The site on NIP7, a protein of 60S ribosome subunit biogenesis, posed a mixed chemical problem. A binder had to cover a greasy helical face, satisfy an exposed stretch of backbone beside it, and accommodate the charged side chains around both.

Target sequence: MRPLTEQETKVLFTKLANYTGNSLKNLIAPLEDGDRFCFRLNKDRVYYVRLSIANLATSIARDKLLSLGTCIGKFTKSGKFRLHITALEILSEHARWKIWVRPNGEMPFLYGGNIVKAHIGRWSDDCPEHQGVVVYNMNDTPLGFGITARSTAEARRLDPTGITCFRQADCGEYLRDEDNLFATN

Starting design, an 89-residue minibinder: GREELEALLREARRLLREAGEYDPEYEKALEEGLSIFLRFRSRGFLQNHVLTKVKVEPTDDGKSLIVAFEFRNAKTGRYPLVMITEIPR

Here is the predicted structure of the unmutated complex.
């Protein structure tokens, strides 16, 4: 695994910032012990890992270690970055914009559906259209993340069946798509 | 040491059996992969990490096994750590 190039970093950070806003810098801020997190690439997949661990890996594992860290997603063939559900904990910790679904909206979302107005319990004030949001249930448990189809203000005027958020990833993927989440490529 | 490796091997076998994916041919690769994890621990890293998932697949040419291990920090529960190894058969 290797560091990202400047261009790869720009693409990744643009995608992450859509969810974190100004909190993006906190992902790599120095920790209390002098360490920090970093991003490493193996093939097309990006891993989030402590710098100290990444540096040590080259001496400990020799040629047997392909990757080490939390996979946050992968670069596509077109050079864009796609977040995977495995990024959820990182995104939820730094999320700028949030949607909370009512109990009757949990399973529809976890089966890969979009979020309709009737299923929203709470929503961040002043969230723009086309914005990254982290999706929670009403008990503050992260369920996944998505992109808003409407601003918060516009969503108030929708029919109950109007789409408010397009699903990008959900925890049901751990059951439906486990092999892709652990794939080396 | 050896006791820690044996405990990790038992857990890896349990996780694979639970998924219906255990094969005795995986034993060498599991041992070598988990030994890498233990080398990190011997250097003072990953002290609170516990094994939570294992996946094994052969390489396209069949000469190696790709073993993915997922660990989670038992104290924080945050940021699953995935270690992916390639071990010759």

The starting design laid its second helix against the target's I53, L56, A57, I60 and A61. Its third strand hydrogen bonded to the target backbone between K64 and G69, while its other strands and a loop reached the target's F182 and the acidic E89, E93, E178 and D179. Every structure and effect here was computed, by comparing predicted interfaces, and none was measured. Each step changed the working design, the best one up to that point, and all changes refer to binder residues.

The first step, K55V with Y79R and I87A, probably made no difference to binding. In the first strand, V55 gave up a salt bridge to the target's D179 and touched its L181 and F182 instead. In the loop, R79 formed salt bridges with the target's E89 and E93 but lost the tyrosine's contact with I90, and A87 fell short of the target's K64. Gains and losses may have cancelled, and the starting design stayed in place.

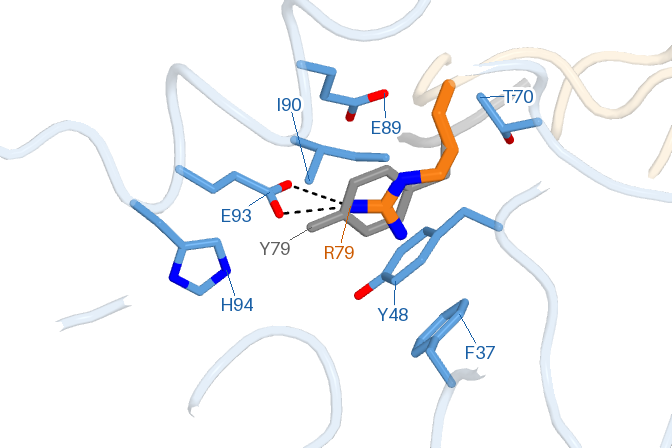
Y79R near the target's E89, I90 and E93, with the old side chain in gray, the new one in orange and target residues in blue. Throughout, dashed lines are the polar contacts of just the one model drawn; the text counts only contacts that most of the models share.

After A68E, R72Y and M83I, the binder was predicted to hold the target more loosely than the working design did. In the second strand, E68 put a charge against the target's nonpolar L181 and F182, and Y72 lost the arginine's salt bridge to the target's E89. In the third, I83 kept the target's L68 but no longer reached L65. Any of these could have been costly, and all were dropped.

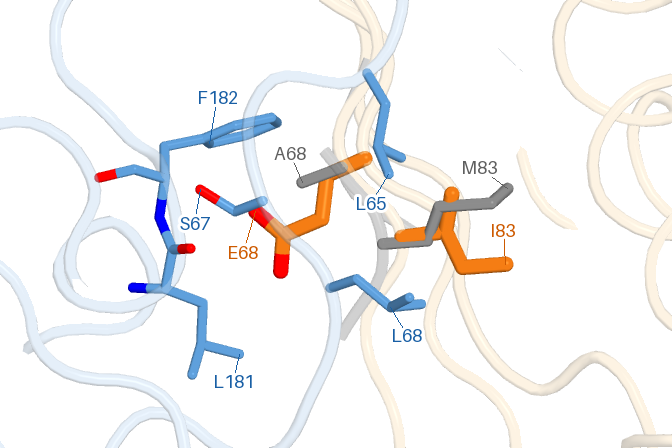
M83I and A68E with the target's L65, L68, L181 and F182.

Once F40R was in the sequence, expected affinity was far lower. The phenylalanine, on the second helix, had sat among the target's I53, L56, A57, I60 and L68. With arginine, the binder could not be placed reliably on the target, presumably because this greasy patch offered nothing to compensate a buried charge. The change was rejected.

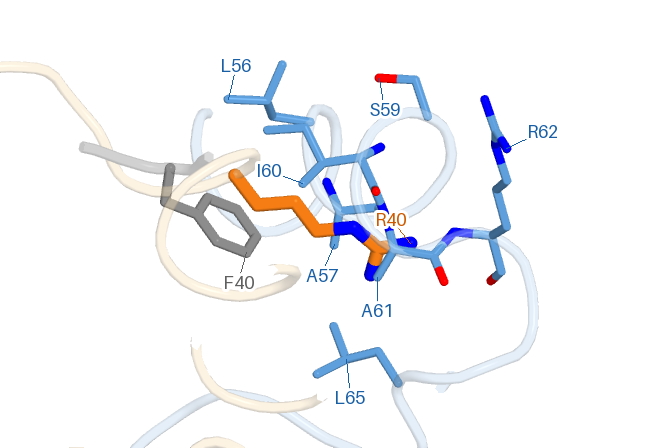
F40R, laid onto the earlier design's pose, beside the target's L56, A57, I60 and A61.

Next came L46R, Y79H and I84P, which together hurt predicted binding badly. R46, in a loop, lost the leucine's contact with the target's I53, while H79 kept the hydrogen bonds to the target's E89 and E93 but left I90. P84 retained the backbone bond to the target's L66 and lost the one to S67. Proline has no amide hydrogen to donate, which made it a natural suspect in a pairing strand, though it was never tried alone. None was kept.

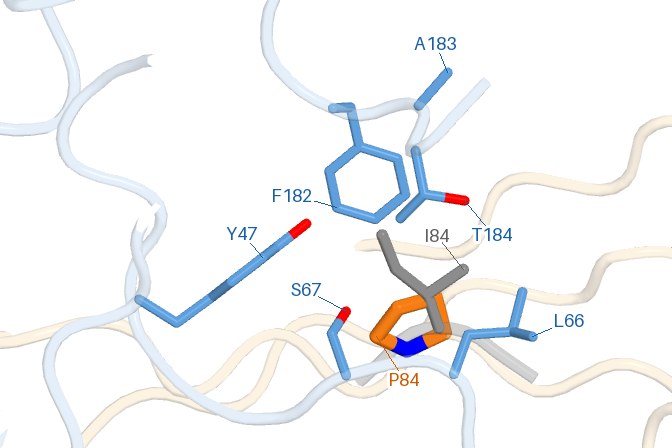
I84P beside the target's L66, S67 and T184.

The computed verdict on F40L was improved binding. Leucine still met the target's L56, A57 and I60, but not I53 or L68, and the binder's R39 lost its hydrogen bond to the backbone of the target's I60. Elsewhere, the binder's I66 gained contact with the target's L66. The contacts did not readily explain the gain, although a smaller nonpolar side chain may have let the binder settle more comfortably. F40L entered the working design.

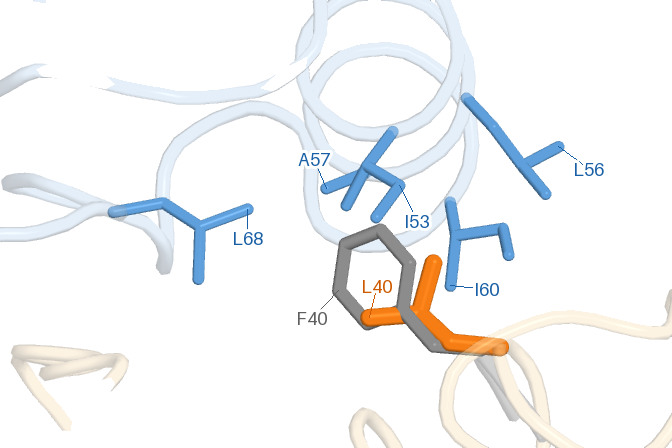
F40L among the target's I53, L56, A57, I60 and L68.

K53Y probably left binding where it was. This first-strand lysine had formed a salt bridge with the target's E178 and leaned on F182, and tyrosine kept only the F182 contact. Exposed salt bridges compete with water and often contribute little, which may be why the loss was tolerated. The lysine stayed.

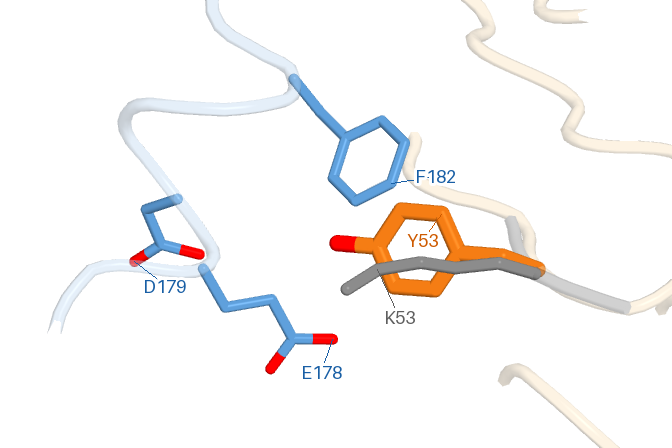
K53Y near the target's E178, D179 and F182.

With V82W, the modelled binder held on about as tightly as the working design. Tryptophan preserved the third strand's backbone bond to the target's G69 and extended the side-chain contact from F182 to C71, T86 and L181, while the binder's M83 lost the target's L65. There was apparently room for a large ring but no net reward for it, so valine remained.

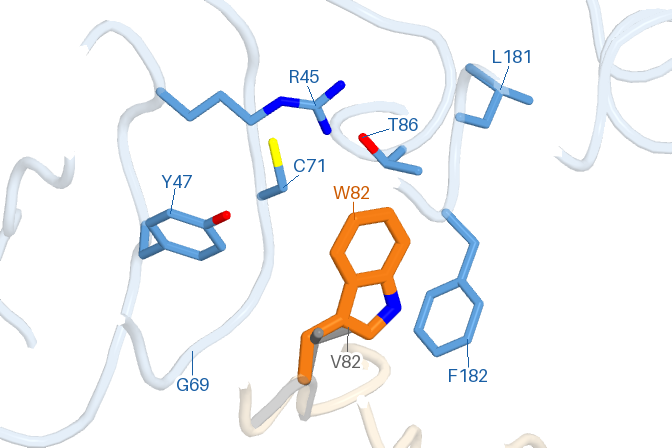
V82W with the target's G69, C71, T86, L181 and F182.

Once E86M was in place, predicted affinity was unchanged. Near the end of the third strand, methionine made the same backbone bond to the target's K64 as glutamate, and lay against L66 in the same way. The charge therefore seemed dispensable, but the change was not adopted.

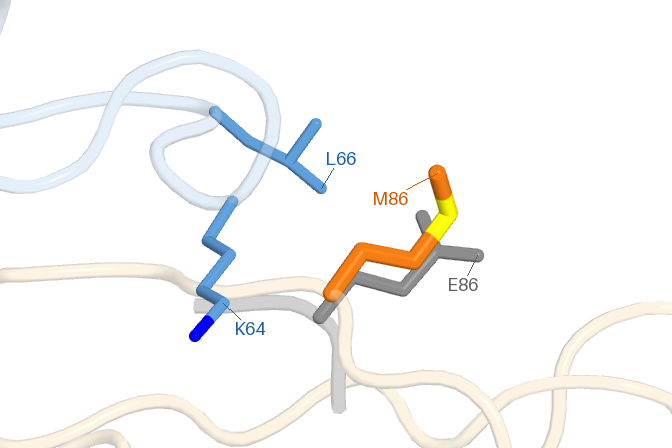
E86M beside the target's K64 and L66.

Then there was R43V, which did not alter predicted binding. Both side chains, on the second helix, rested against the target's L56. Arginine had presumably been contributing through its hydrocarbon stem, a job that valine could also do. The working design kept R43.

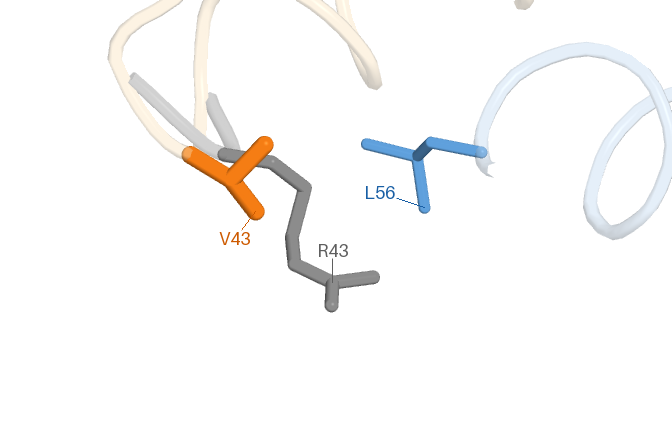
R43V against the target's L56.

For L81F, M83L and I87V, all in the third strand, the computed verdict was improved binding. F81 kept the target's L68 and G69 and also reached V49. L83 held the target's L68 but released L65, and V87 no longer touched the target's K64. Elsewhere, the binder's L40 picked up the target's I53, K55 hydrogen bonded to the backbone of the target's F182, and E57 met its T184. Fuller coverage of the nonpolar surface was a plausible cause, but no single change could be credited. All three were carried forward.

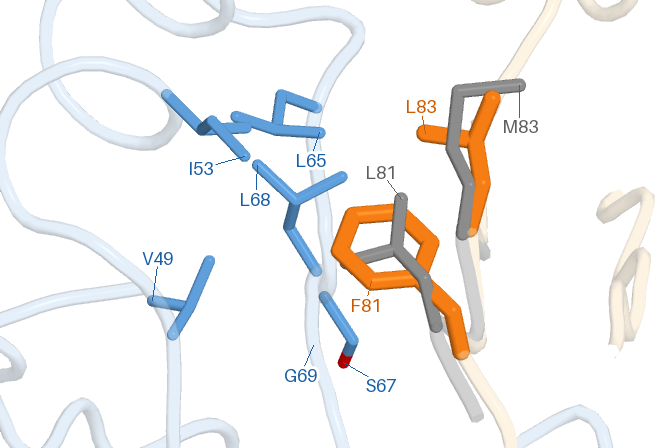
L81F and M83L with the target's V49, L65, L68 and G69.

The combination of R39I, K53Y and E86W probably impaired binding. I39, on the second helix, still touched the target's I60. Y53 exchanged the salt bridge to the target's E178 for a hydrogen bond to D179, and W86 kept its backbone bond while adding contact with the target's K64. Meanwhile, the binder's K55 lost its hold on the target's F182 and T184, which may have mattered. K53Y had been neutral in an earlier design, but the cause here could not be isolated, and the set was discarded.

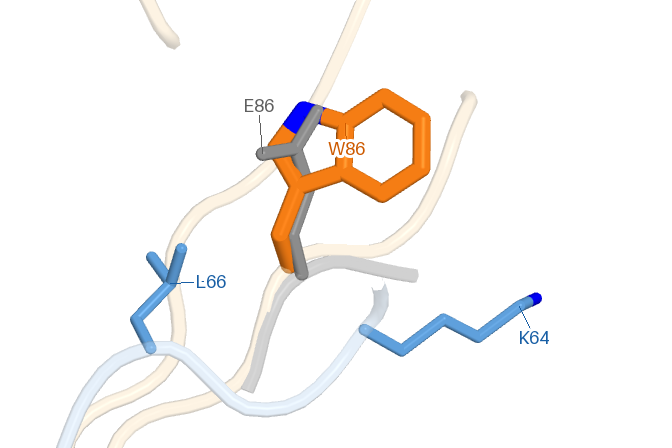
E86W beside the target's K64 and L66.

After L40Q, the binder was expected to hold the target far more loosely than the working design did. Leucine had nestled against the target's I53, L56 and A57, whereas the glutamine variant had no dependable bound arrangement. Glutamine is uncharged and similar in size, so the result suggested that polarity alone was enough to spoil this contact. Leucine was retained.

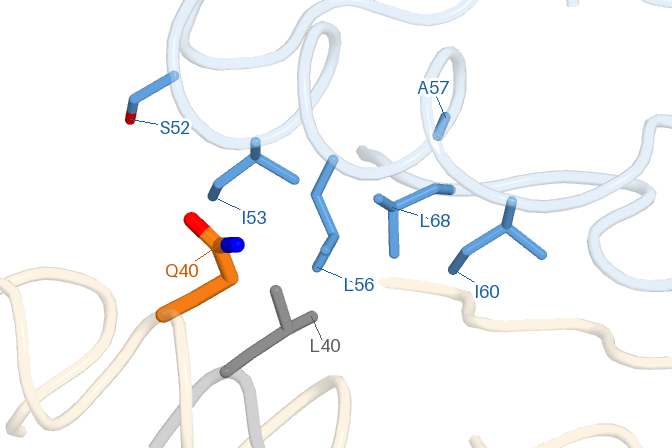
L40Q among the target's I53, L56, A57 and I60.

With L40R in the sequence, computed affinity was again far lower. As when arginine had replaced phenylalanine, the prediction yielded no trustworthy complex. The likely reason was the same: a charged group that favors water had been aimed at the target's hydrocarbon side chains. This change was also set aside.

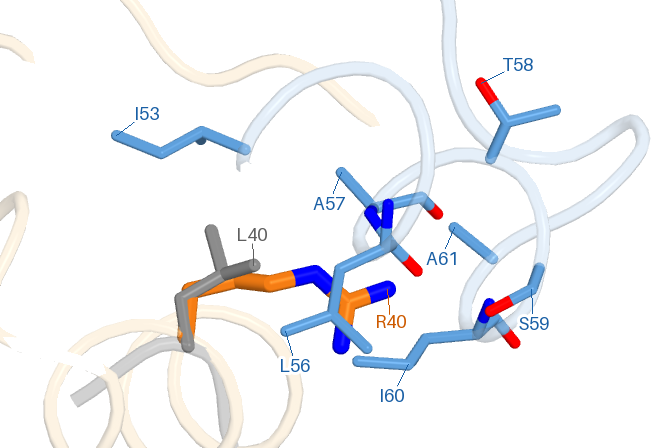
L40R, laid onto the earlier design's pose, beside the target's I53, L56, A57 and I60.

The following step was L46F, which left predicted binding about the same. The loop leucine had only grazed the target's I53, and phenylalanine made fuller contact with it. However, the binder's L40 lost that same target residue, F45 lost the target's S52, and L83 lost the target's L68. Contact seemed to have been redistributed, and L46 stayed.

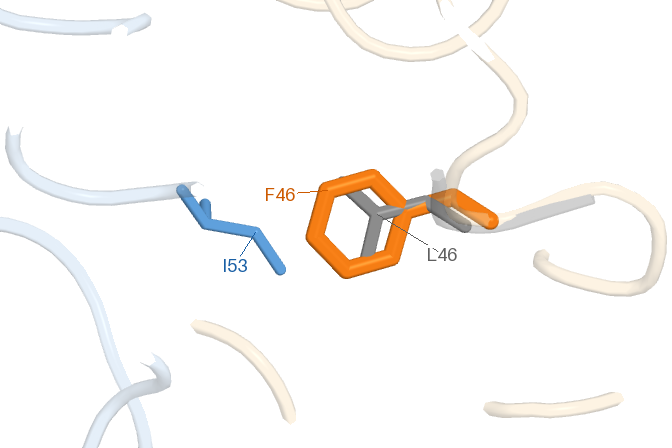
L46F next to the target's I53.

The modelled verdict on L40F was much worse binding. Restoring the original phenylalanine brought back contacts with the target's I60 and L68, along with the hydrogen bond from the binder's R39, so lost contact at this position was no explanation. The penalty was more pronounced than the earlier gain from F40L. One possibility was crowding, since the binder now carried F81 and both rings touched the target's L68. The working design kept leucine.

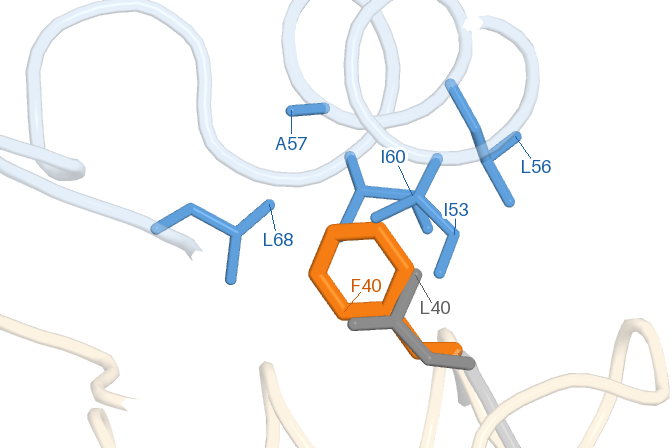
L40F among the target's I53, L56, A57, I60 and L68.

V82N probably had no real effect on binding. Asparagine traded the valine's contact with the target's Y47 for one with F182 and kept the backbone bond to G69. Valine, tryptophan and asparagine had all made that bond, suggesting that the main chain mattered more here than the side chain. The change was not taken up.

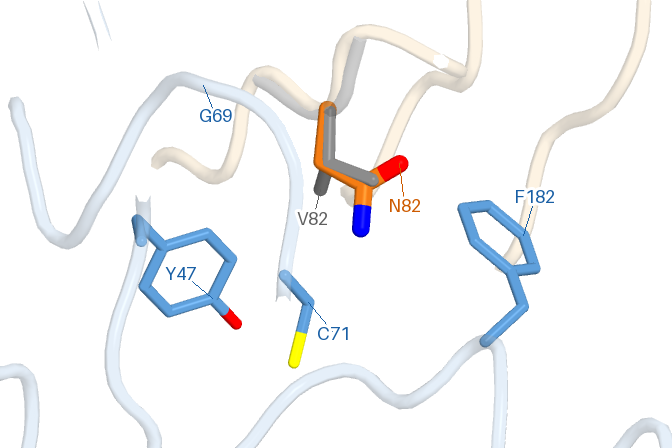
V82N with the target's Y47, G69 and F182.

After I84T, the binder was predicted to hold on about as tightly as the working design. Threonine lost the contact with the target's T184 and added a hydrogen bond to S67. Unlike proline, it preserved the backbone pairing with both L66 and S67 of the target, and its branched shape suits a strand much as isoleucine's does. I84 remained.

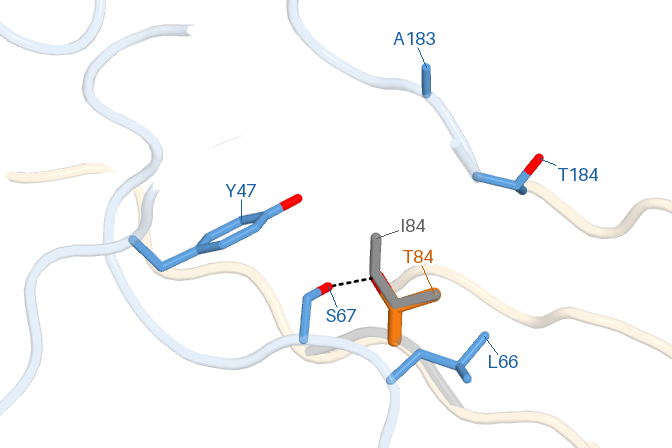
I84T beside the target's L66, S67 and T184.

The best design overall carried F40L, L81F, M83L and I87V. It was predicted to bind better than the starting design, and its interface was modelled with confidence.

Final sequence: GREELEALLREARRLLREAGEYDPEYEKALEEGLSIFLRLRSRGFLQNHVLTKVKVEPTDDGKSLIVAFEFRNAKTGRYPFVLITEVPR

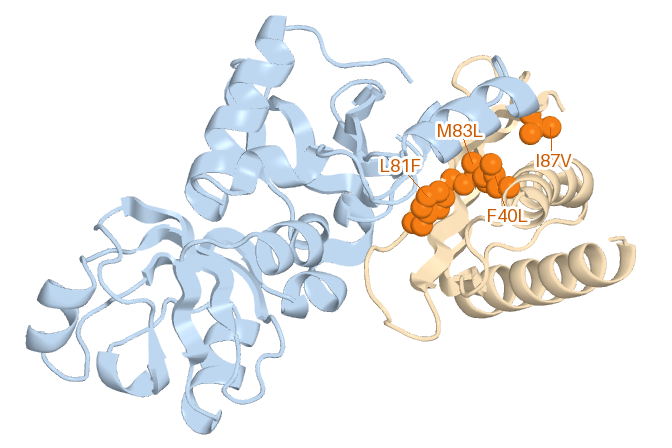
The final complex, with the target in pale blue, the binder in pale orange and the side chains that differ from the start as orange spheres.

The predictions favored, above all, a medium-sized nonpolar side chain at binder position 40, facing the target's I53, L56 and A57. Leucine fared best, glutamine and arginine were very poorly tolerated, and phenylalanine was inferior, especially after the third strand had changed. They also favored F81 and L83 over the target's V49 and L68, though only as a set with V87. The backbone pairing of binder positions 82, 84 and 86 with the target's G69, S67, L66 and K64 persisted in the better designs, so proline at 84 looked best avoided.

Side chains at binder positions 43, 46, 53, 82, 84 and 86 each accepted a single change with little predicted effect, and extra bulk alone earned nothing. Around the rim, the best design paired its E32, K53, K55 and R78 with the target's K64, E178, D179 and E93, although none of these salt bridges was shown to be essential. Overall, the predictions favored a nonpolar center that fitted without crowding, next to an intact strand pairing, with polar and charged groups kept to the edges.